# Designing a Binder for an OmpA Family Protein

Our target is an OmpA family protein from the bacterium Capnocytophaga, possibly just one domain of it.

Target sequence: MLIDLVKLLNENPSVKLQLEGHTSAEGDDNFNKKLSTSRAKAAVDFLVANGIDSSRLSYSGLGSSQLKNTANPEADENRRVEFIVIK

Starting binder sequence: MLTAEEFISTIKKLSKKQKENLKEVAKEAKKEGGKNRKQYIKLVKNMFYDFVDFLAELYANLAADNPEAEKAFFKEVKKMKKFAEKLIKKIR

This is the structural model for those sequences.
């Protein structure tokens, strides 16, 4: 939950995050990258709205290039935002 | 947990940022001169659905027992829907 992430970032002031957006394997690849980028940016916008300095955050959209459920490429679990601790 | 006032402030900030994001998509669609018009419309719709789902989760987890938070949640969703529809008309 993104609110839990706010708590983690506040408790660990030196931590930086990269947020990665993902889609299911439906539709156009180029637009899947656009949608997943928007999804990741929305997560960044939430963190900033809750007081996290934007300099601690980066984001990217990966479209459907890294499916969580490869056996079912259209599964809802592929539509997600993941975060990677950088520091 | 957010207070009701913090929840309301947060969703207003998120709405402002999402409107900016949607405007950038509409600008991109205009720059392409109608190329990929259907995909851009779908993108705007999906960005709106993502926004509604996100706000609904925040409301359910942070503010479900507060009438003012509920009113603000539905108001922001309604405003965003109208804004997205306006942009879709411009893309068409």
């Amino acid at each position: 939950m993104l609110i839990d992430l706010v708590k983690l970032l506040n408790e660990n002031p030196s931590v930086k995050l990269q947020l990665e957006g993902h889609t299911s394997a439906e539709g156009d690849d180029n637009f899947n990258k656009k949608l997943s980028t928007s999804r990741a940016k929305a997560a960044v916008d939430f963190l900033v709205a809750n007081g996290i300095d934007s300099s601690r955050l980066s984001y990217s959209g990966l479209g459907s290039s890294q499916l969580k459920n490869t056996a079912n490429p259209e599964a809802d679990e592929n539509r997600r935002v993941e975060f990677i601790v950088i520091k | 947990m957010l207070t009701a006032e913090e929840f309301i402030s947060t969703i207003k900030k998120l709405s402002k940022k999402q409107k900016e994001n949607l405007k950038e998509v509409a600008k991109e669609a205009k720059k392409e001169g109608g190329k990929n018009r259907k995909q851009y419309i779908k993108l705007v719709k999906n960005m709106f659905y993502d926004f509604v789902d996100f706000l609904a989760e925040l409301y359910a987890n942070l503010a479900a027992d507060n009438p003012e938070a509920e009113k603000a949640f539905f108001k922001e969703v309604k405003k965003m829907k109208k804004f997205a529809e306006k942009l879709i008309k411009k893309i068409r």

Everything you are about to hear, structures and outcomes alike, is computed: the effect of each change was inferred from how a structure prediction model judged the interface, and nothing was measured in a laboratory.

## 1. Leucine 14, aspartate 50 and phenylalanine 54

The first variant carries leucine 14 to lysine, aspartate 50 to methionine and phenylalanine 54 to tyrosine. Together they yield a binder that, compared to the starting design, is predicted to grip the target far less firmly. The starting design remains the current lead.

In that lead, Leu14 on helix 1 sits against the target's Asp45 and Phe46. On helix 2, Asp50 forms a salt bridge with the target's Arg39, and Phe54 rests on its Leu2 and Phe46. The variant gives no trustworthy arrangement, so we can't read its new contacts. One likely factor is that methionine has no charge to offer Arg39, but the three changes can't be separated.

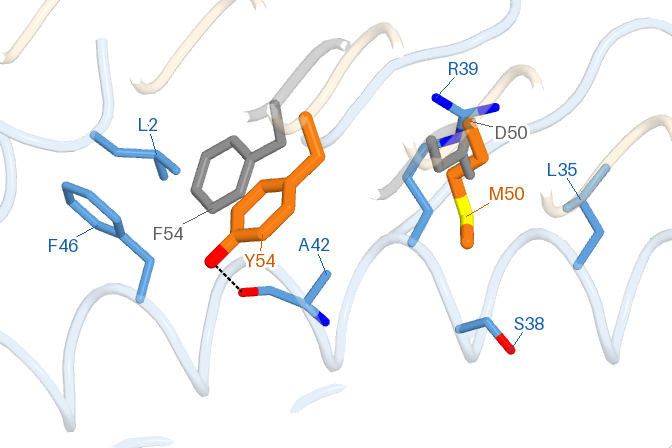
Close-up of phenylalanine 54 to tyrosine and aspartate 50 to methionine, old side chains gray and new ones orange, with target residues including Arg39 and Phe46 in blue. Dashes in these pictures mark polar contacts in a single prediction; some don't hold up in repeat predictions, and the text doesn't count them.

## 2. Leucine 2 and aspartate 50

Next come leucine 2 to proline, in the loop before helix 1, and aspartate 50 to leucine. When the pair was modeled, the complex with the target was strongly destabilized, by prediction. The current lead stands.

Leu2 touches the target's Ile3 in the lead, and Asp50 again holds Arg39. The model doesn't settle on a reliable pose here either. Leucine, like methionine, is uncharged, so the loss of the salt bridge may contribute; how much proline 2 matters is unknown.

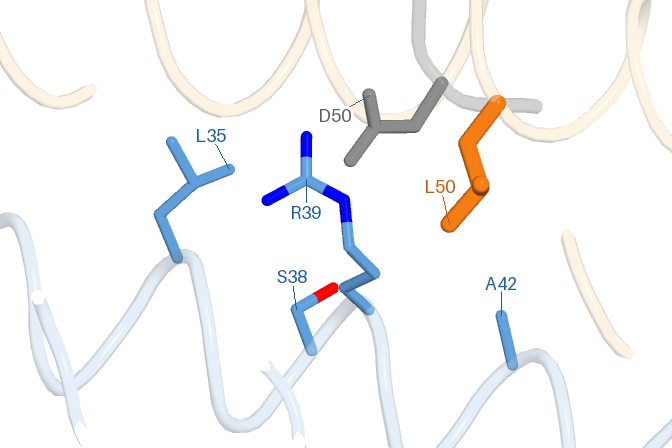
Close-up of aspartate 50 to leucine, with the target's Arg39, Leu35, Ser38 and Ala42.

## 3. Tyrosine 40 and asparagine 46

Now two changes on helix 2: tyrosine 40 to alanine and asparagine 46 to methionine. It is this pair whose consequences are reported here, and binding is predicted to worsen. The lead is unchanged.

Tyr40 lies on the target's Phe31, while Asn46 lies on its Leu35. Ala40 no longer holds a steady contact, probably because its side chain is so small. Met46 keeps Leu35 and adds Phe31, and Lys42 also reaches Phe31. Yet Asn36 and Gln39 stop packing there, and Asn21 loses its hydrogen bond to the target's Lys41. More contact at position 46 does not make up for the rest.

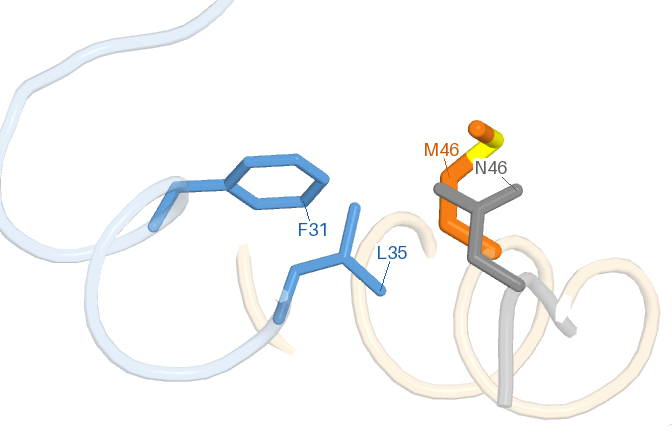
Close-up of asparagine 46 to methionine beside the target's Phe31 and Leu35.

## 4. Threonine 10, phenylalanine 54 and asparagine 61

This variant has threonine 10 to leucine, phenylalanine 54 to tryptophan and asparagine 61 to glutamate. Bearing these substitutions, the binder is predicted to bind the target much less strongly. It is not carried forward.

Thr10 had packed on the target's Phe46; Leu10 makes only faint contact with Ala49 and Asn50. Trp54 keeps Leu2 and Phe46 and adds Ala42 and Ala43. Glu61 trades Met1 for Ile3 and gains a salt bridge with the target's Lys7. Elsewhere, Glu32 pairs with Lys34, but Leu14 lets go of Asp45. The whole binder also shifts on the target. Several contacts are gained, so the contact list alone doesn't explain the large loss.

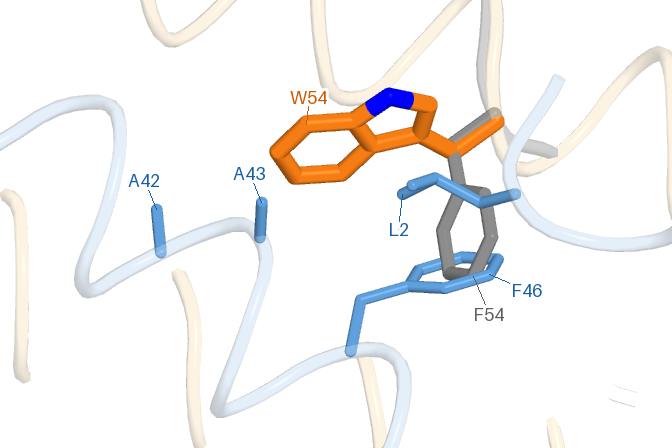
Close-up of phenylalanine 54 to tryptophan near the target's Leu2, Ala42, Ala43 and Phe46, with the old binder laid onto the new pose.

## 5. Lysine 17 and glutamate 57

Here we have lysine 17 to arginine on helix 1 and glutamate 57 to leucine on helix 2. The two together are predicted to weaken binding to the target severely. The current lead holds its place.

Lys17 packs against the target's Asp45, and Glu57 against its Met1. No dependable pose emerges for the variant. Arginine keeps lysine's positive charge, so charge at position 17 offers no ready explanation. Leucine does remove the charge at 57, but the contacts can't tell us which change matters.

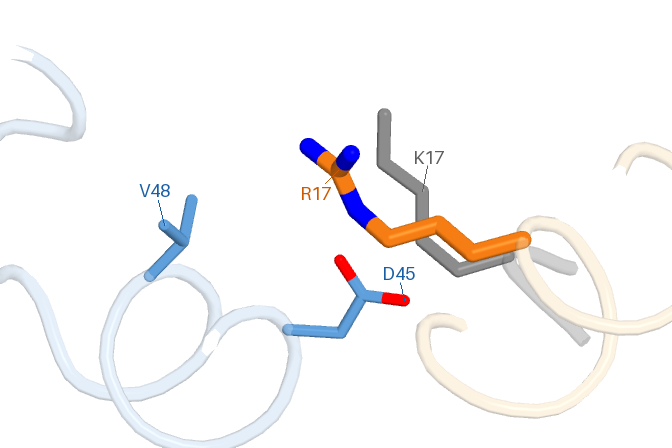
Close-up of lysine 17 to arginine with the target's Asp45 and Val48.

## 6. Tyrosine 40 and leucine 58

The next pair is tyrosine 40 to valine and leucine 58 to lysine, both on helix 2. A note on this one: with both in place, the binder plausibly binds the target far worse, as predicted. The lead does not move.

Tyr40 covers the target's Phe31, and Leu58 covers its Phe46. The new contacts can't be read with any confidence. The likelier trouble is a charged lysine set against an aromatic, greasy residue, though valine also gives up tyrosine's ring at position 40.

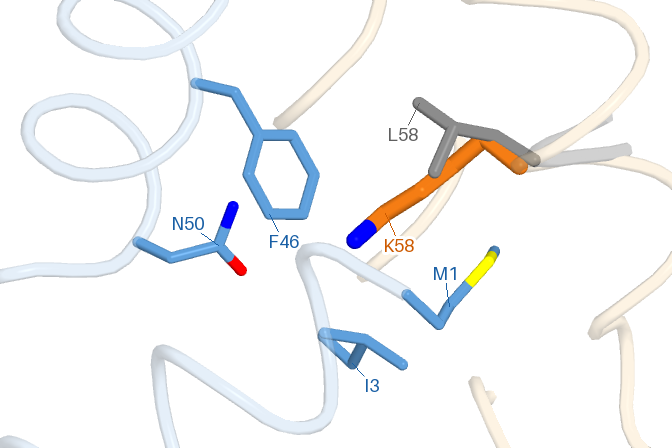
Close-up of leucine 58 to lysine near the target's Phe46, Met1, Ile3 and Asn50, with the variant laid onto the earlier design's pose.

## 7. Glutamate 28, phenylalanine 54 and glutamate 57

Three changes this time: glutamate 28 to asparagine, phenylalanine 54 to leucine and glutamate 57 to arginine. They yield a binder that, compared to the current lead, is predicted to grip the target far less firmly. The lead stays.

Glu28 makes a salt bridge with the target's Lys34, Phe54 packs on Leu2 and Phe46, and Glu57 rests on Met1. The variant's pose is too uncertain to interpret. Asparagine carries no charge, so the link to Lys34 is probably lost, but position 57 has also flipped from negative to positive.

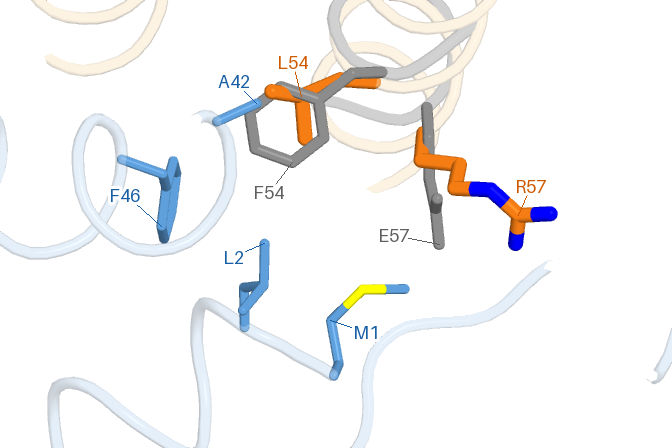
Close-up of phenylalanine 54 to leucine and glutamate 57 to arginine, with the target's Met1, Leu2, Ala42 and Phe46.

## 8. Tyrosine 40, asparagine 46 and aspartate 50

Helix 2 again: tyrosine 40 to phenylalanine, asparagine 46 to methionine and aspartate 50 to tyrosine. When all three were modeled, the complex was heavily destabilized, by prediction. Nothing is carried forward.

In the lead these positions meet the target's Phe31, Leu35 and Arg39 in turn. Again there is no pose to rely on. Phe40 keeps the aromatic ring and loses only a hydroxyl, so the missing negative charge at position 50 is the more natural suspect, though not a proven one.

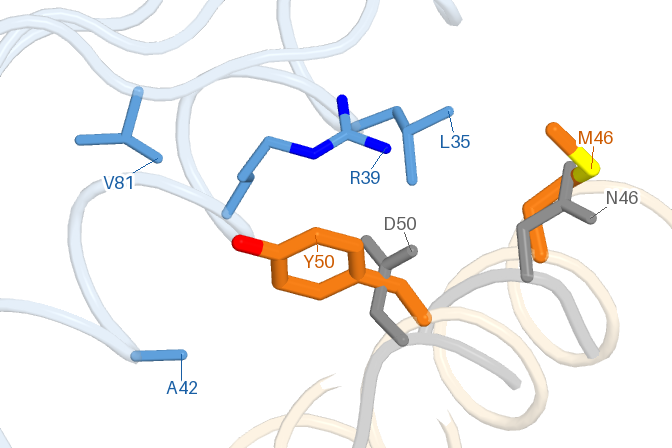
Close-up of aspartate 50 to tyrosine and asparagine 46 to methionine, with the target's Leu35, Arg39, Ala42 and Val81.

## 9. Asparagine 46 and aspartate 50

Consider asparagine 46 to phenylalanine with aspartate 50 to glutamine. It is this pair whose consequences are reported here, and predicted binding worsens sharply. The current lead remains.

Asn46 touches the target's Leu35, and Asp50 bridges to Arg39. The model offers no convincing arrangement for the replacements. Glutamine is polar but uncharged, so it can't form a salt bridge with Arg39, which may be part of the cost. The effect of Phe46 can't be isolated.

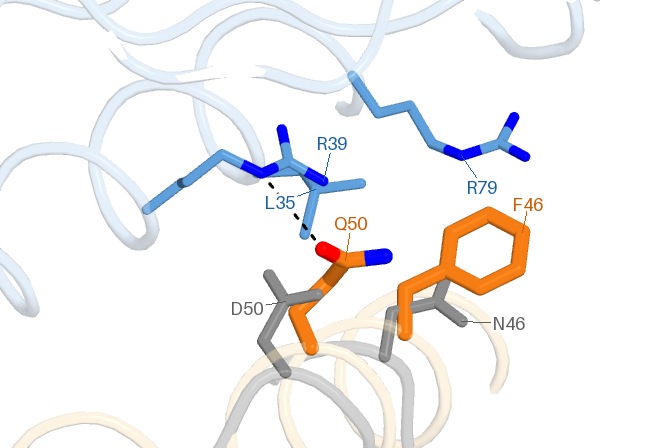
Close-up of aspartate 50 to glutamine and asparagine 46 to phenylalanine, with the target's Leu35, Arg39 and Arg79.

## 10. Leucine 2, asparagine 46 and glutamate 57

This variant combines leucine 2 to alanine, asparagine 46 to tyrosine and glutamate 57 to valine. Bearing them, the binder is predicted to bind the target less strongly. It is set aside.

Tyr46 keeps the target's Leu35 and adds Phe31. Gln39 gains a hydrogen bond to the target's Asp28, and Lys42 packs on Phe31. Against that, Asn36 and Tyr40 leave Phe31, Ala2 loses Ile3, and Val57 loses Met1. The smaller side chains at 2 and 57 probably can't keep their old contacts.

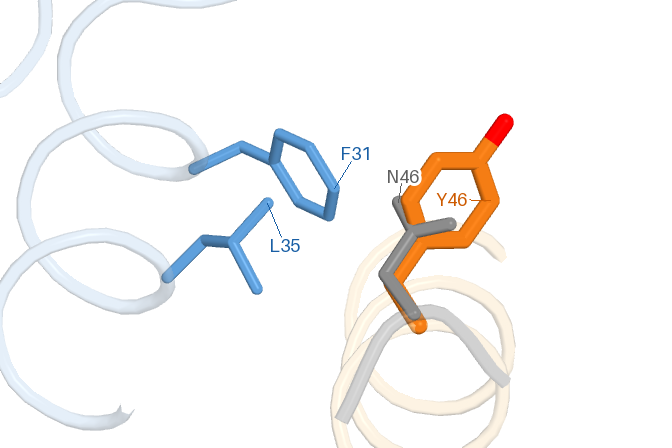
Close-up of asparagine 46 to tyrosine beside the target's Phe31 and Leu35.

## 11. Leucine 14, aspartate 50 and phenylalanine 54

We return to three familiar positions, with leucine 14 to lysine, aspartate 50 to glutamate and phenylalanine 54 to aspartate. Together they are predicted to weaken binding to the target drastically. The lead is kept.

Leu14 and Phe54 both pack on the target's Phe46, and each now becomes charged. That is a plausible reason for the loss, since charge suits a greasy contact poorly. Glu50 keeps the negative charge facing Arg39, but without a reliable pose we can't say whether the salt bridge survives.

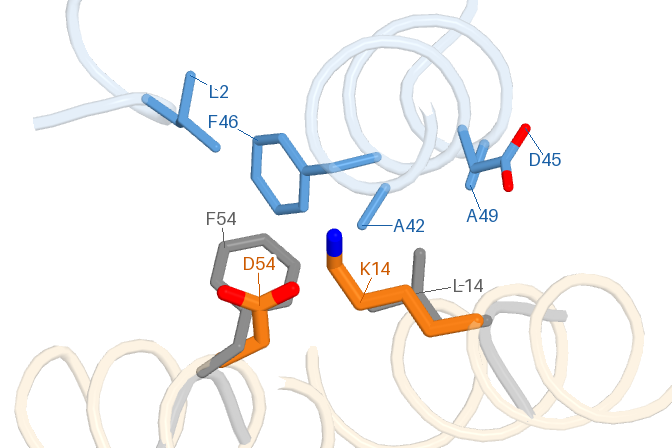
Close-up of phenylalanine 54 to aspartate and leucine 14 to lysine near the target's Leu2, Ala42, Asp45, Phe46 and Ala49, with the variant laid onto the earlier design's pose.

## 12. Tyrosine 40, aspartate 50 and asparagine 61

The changes here look mild: tyrosine 40 to phenylalanine, aspartate 50 to glutamate and asparagine 61 to aspartate. A note of caution: with these in place, the binder plausibly binds the target far worse, as predicted. The current lead survives.

Tyr40 meets the target's Phe31, Asp50 its Arg39, and Asn61 its Met1. The variant's pose can't be trusted. Glutamate has aspartate's charge on a longer side chain, so length at position 50 may matter, but the contacts don't settle it.

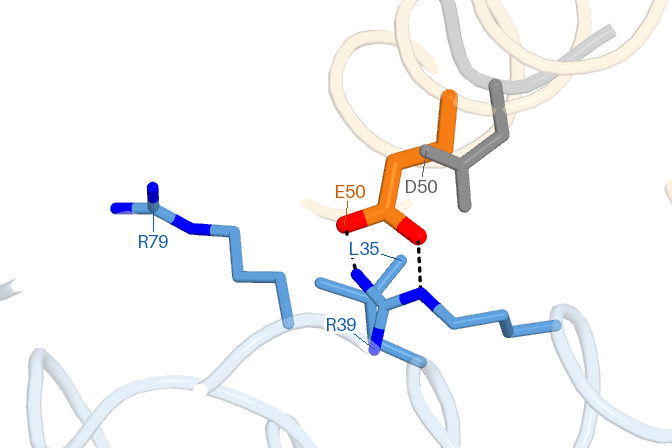
Close-up of aspartate 50 to glutamate with the target's Leu35, Arg39 and Arg79.

## 13. Lysine 17 and alanine 26

Both changes now fall on helix 1: lysine 17 to leucine and alanine 26 to glycine. They yield a binder that, compared to the current lead, is predicted to grip the target more firmly. This variant becomes the current lead.

Leu17 packs on the target's Asp45 just as Lys17 did, and position 26 has no steady target contact before or after. Around them, Thr10 moves from Phe46 to Ala49, Gln39 hydrogen-bonds to Asp28, and Lys42 takes up Phe31 as Asn36 and Tyr40 leave it. These contacts don't clearly explain the gain, and credit can't be divided between the two changes.

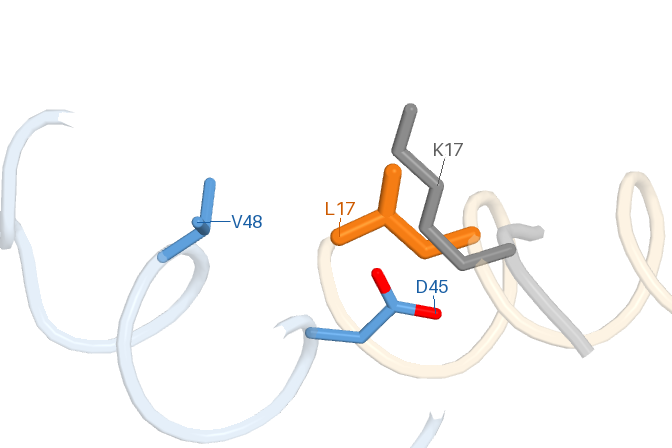
Close-up of lysine 17 to leucine with the target's Asp45 and Val48.

## 14. Leucine 17, asparagine 21 and phenylalanine 54

On the new lead we have leucine 17 to phenylalanine, asparagine 21 to phenylalanine and phenylalanine 54 to serine. When they were modeled together, the complex was severely destabilized, by prediction. The lead is unchanged.

Asn21 hydrogen-bonds to the target's Lys41 and Asp45, and Phe54 now packs on Leu2, Ala42, Ala43 and Phe46. The variant yields no firm pose. Serine is small and polar, probably a poor substitute for an aromatic ring among those greasy residues, though the other two changes may also contribute.

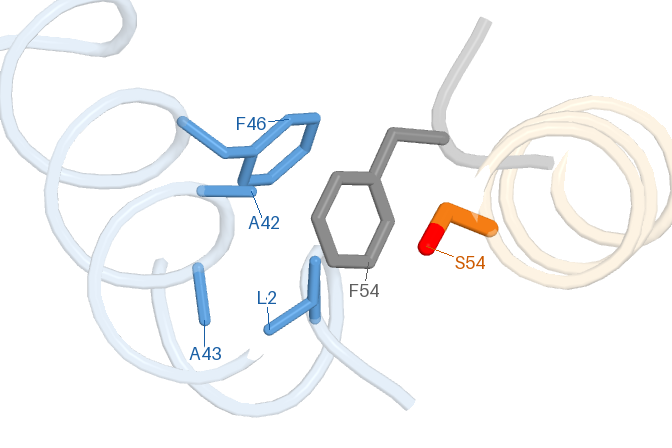
Close-up of phenylalanine 54 to serine with the target's Leu2, Ala42, Ala43 and Phe46.

## 15. Leucine 14, asparagine 61 and lysine 71

Next are leucine 14 to phenylalanine, asparagine 61 to aspartate and, on helix 3, lysine 71 to arginine. It is this trio whose consequences are reported here, and binding is predicted to improve. The variant becomes the current lead.

Phe14 keeps the target's Asp45 and Phe46, Asp61 stays on Ile3 as Asn61 had, and position 71 makes no steady contact either way. Nearby, Gln18 gains packing on Ala42 and a hydrogen bond to Asp45. Phenylalanine's larger greasy surface may help against Phe46, but the three changes arrive together.

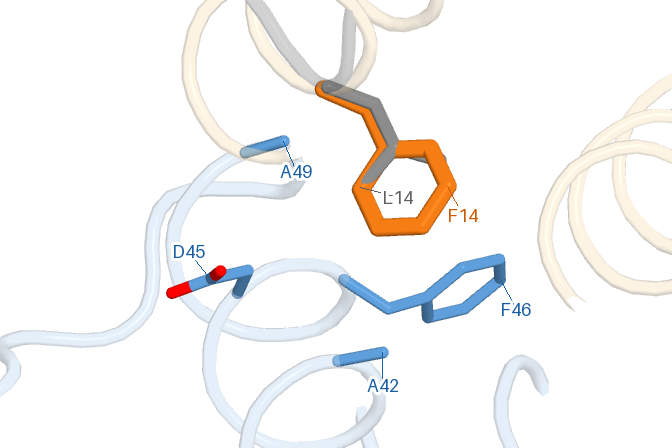
Close-up of leucine 14 to phenylalanine with the target's Ala42, Asp45, Phe46 and Ala49.

## 16. Methionine 1, leucine 2 and asparagine 36

Now the loops: methionine 1 to serine, leucine 2 to methionine and asparagine 36 to tyrosine. Bearing these substitutions, the binder is predicted to bind the target more strongly. It takes over as the current lead.

None of the three positions had a steady target contact beforehand. Ser1 still has none, and Met2 only grazes Asn50. Tyr36, however, packs on the target's Phe31, joined there by Gln39, Tyr40 and Leu43. Gln39 gives up Asp28, and Lys42 leaves Phe31. An aromatic side chain beside Phe31 is a reasonable explanation, though not an isolated one.

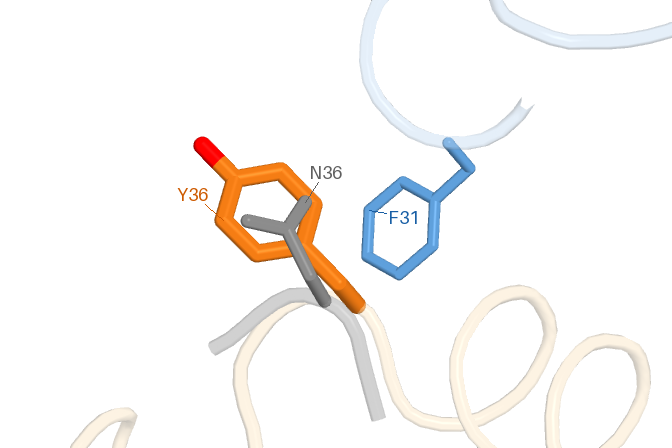
Close-up of asparagine 36 to tyrosine beside the target's Phe31.

## 17. Phenylalanine 14 and phenylalanine 54

Finally, phenylalanine 14 to methionine and phenylalanine 54 to leucine. The pair is predicted to leave binding to the target about unchanged. With no gain, the current lead stays.

Met14 keeps the target's Phe46 but drops Asp45. Leu54 keeps Ala42 and Phe46 but drops Leu2 and Ala43. Asn21 gains Lys41, while Gln18 loses both Ala42 and Asp45. All the side chains exchanged are greasy, which may be why the balance barely moves.

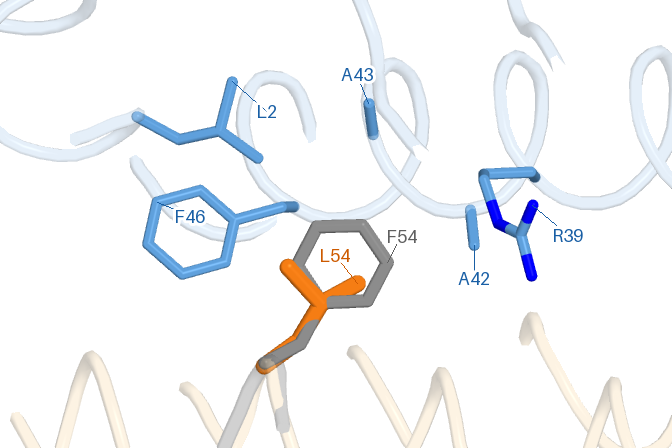
Close-up of phenylalanine 54 to leucine with the target's Leu2, Arg39, Ala42, Ala43 and Phe46.

## The final design

The overall best is therefore the sixteenth variant, which is predicted to bind far more strongly than the starting design.

Final binder sequence: SMTAEEFISTIKKFSKLQKENLKEVGKEAKKEGGKYRKQYIKLVKNMFYDFVDFLAELYADLAADNPEAERAFFKEVKKMKKFAEKLIKKIR

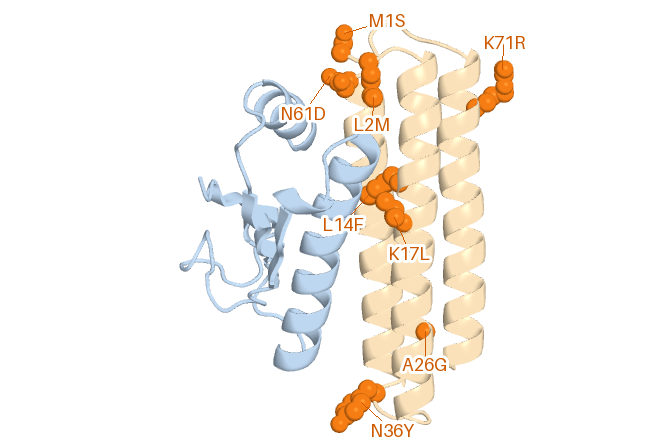
The whole final complex, target pale blue and binder pale orange, with side chains that differ from the start shown as orange spheres.

## What this target wants from a binder

The predictions favor a greasy patch around the target's Phe46, supplied by positions 14, 54 and 58. Phenylalanine serves at 14 and 54, and methionine with leucine there does about as well. Avoid charge: lysine at 14 or 58, and aspartate at 54, appear only in variants that fare far worse.

Around the target's Phe31, they favor tyrosines at 36 and 40, with Leu43 alongside. Every replacement tried at 40 sits in a losing variant, always with other changes. The same is true of Asn46, where larger side chains gain contact without a better result.

Keep Asp50 opposite the target's Arg39. Five substitutes, even glutamate, all accompany large losses, though none was tested alone. Glu28, facing Lys34, and Glu57, which in the final model hydrogen-bonds to the backbone of the target's Leu2 and Ile3, also look worth keeping, on thinner evidence.

Near the target's Asp45, leucine at 17 is favored over lysine, while arginine and phenylalanine appear only in poor variants. Asn21 and Gln18 add polar contacts there. At 61, aspartate is accepted in a winning variant, while glutamate appears only in a losing one.

In short, the predictions favor greasy side chains on Phe46, aromatic ones on Phe31, and a well-kept negative charge for Arg39.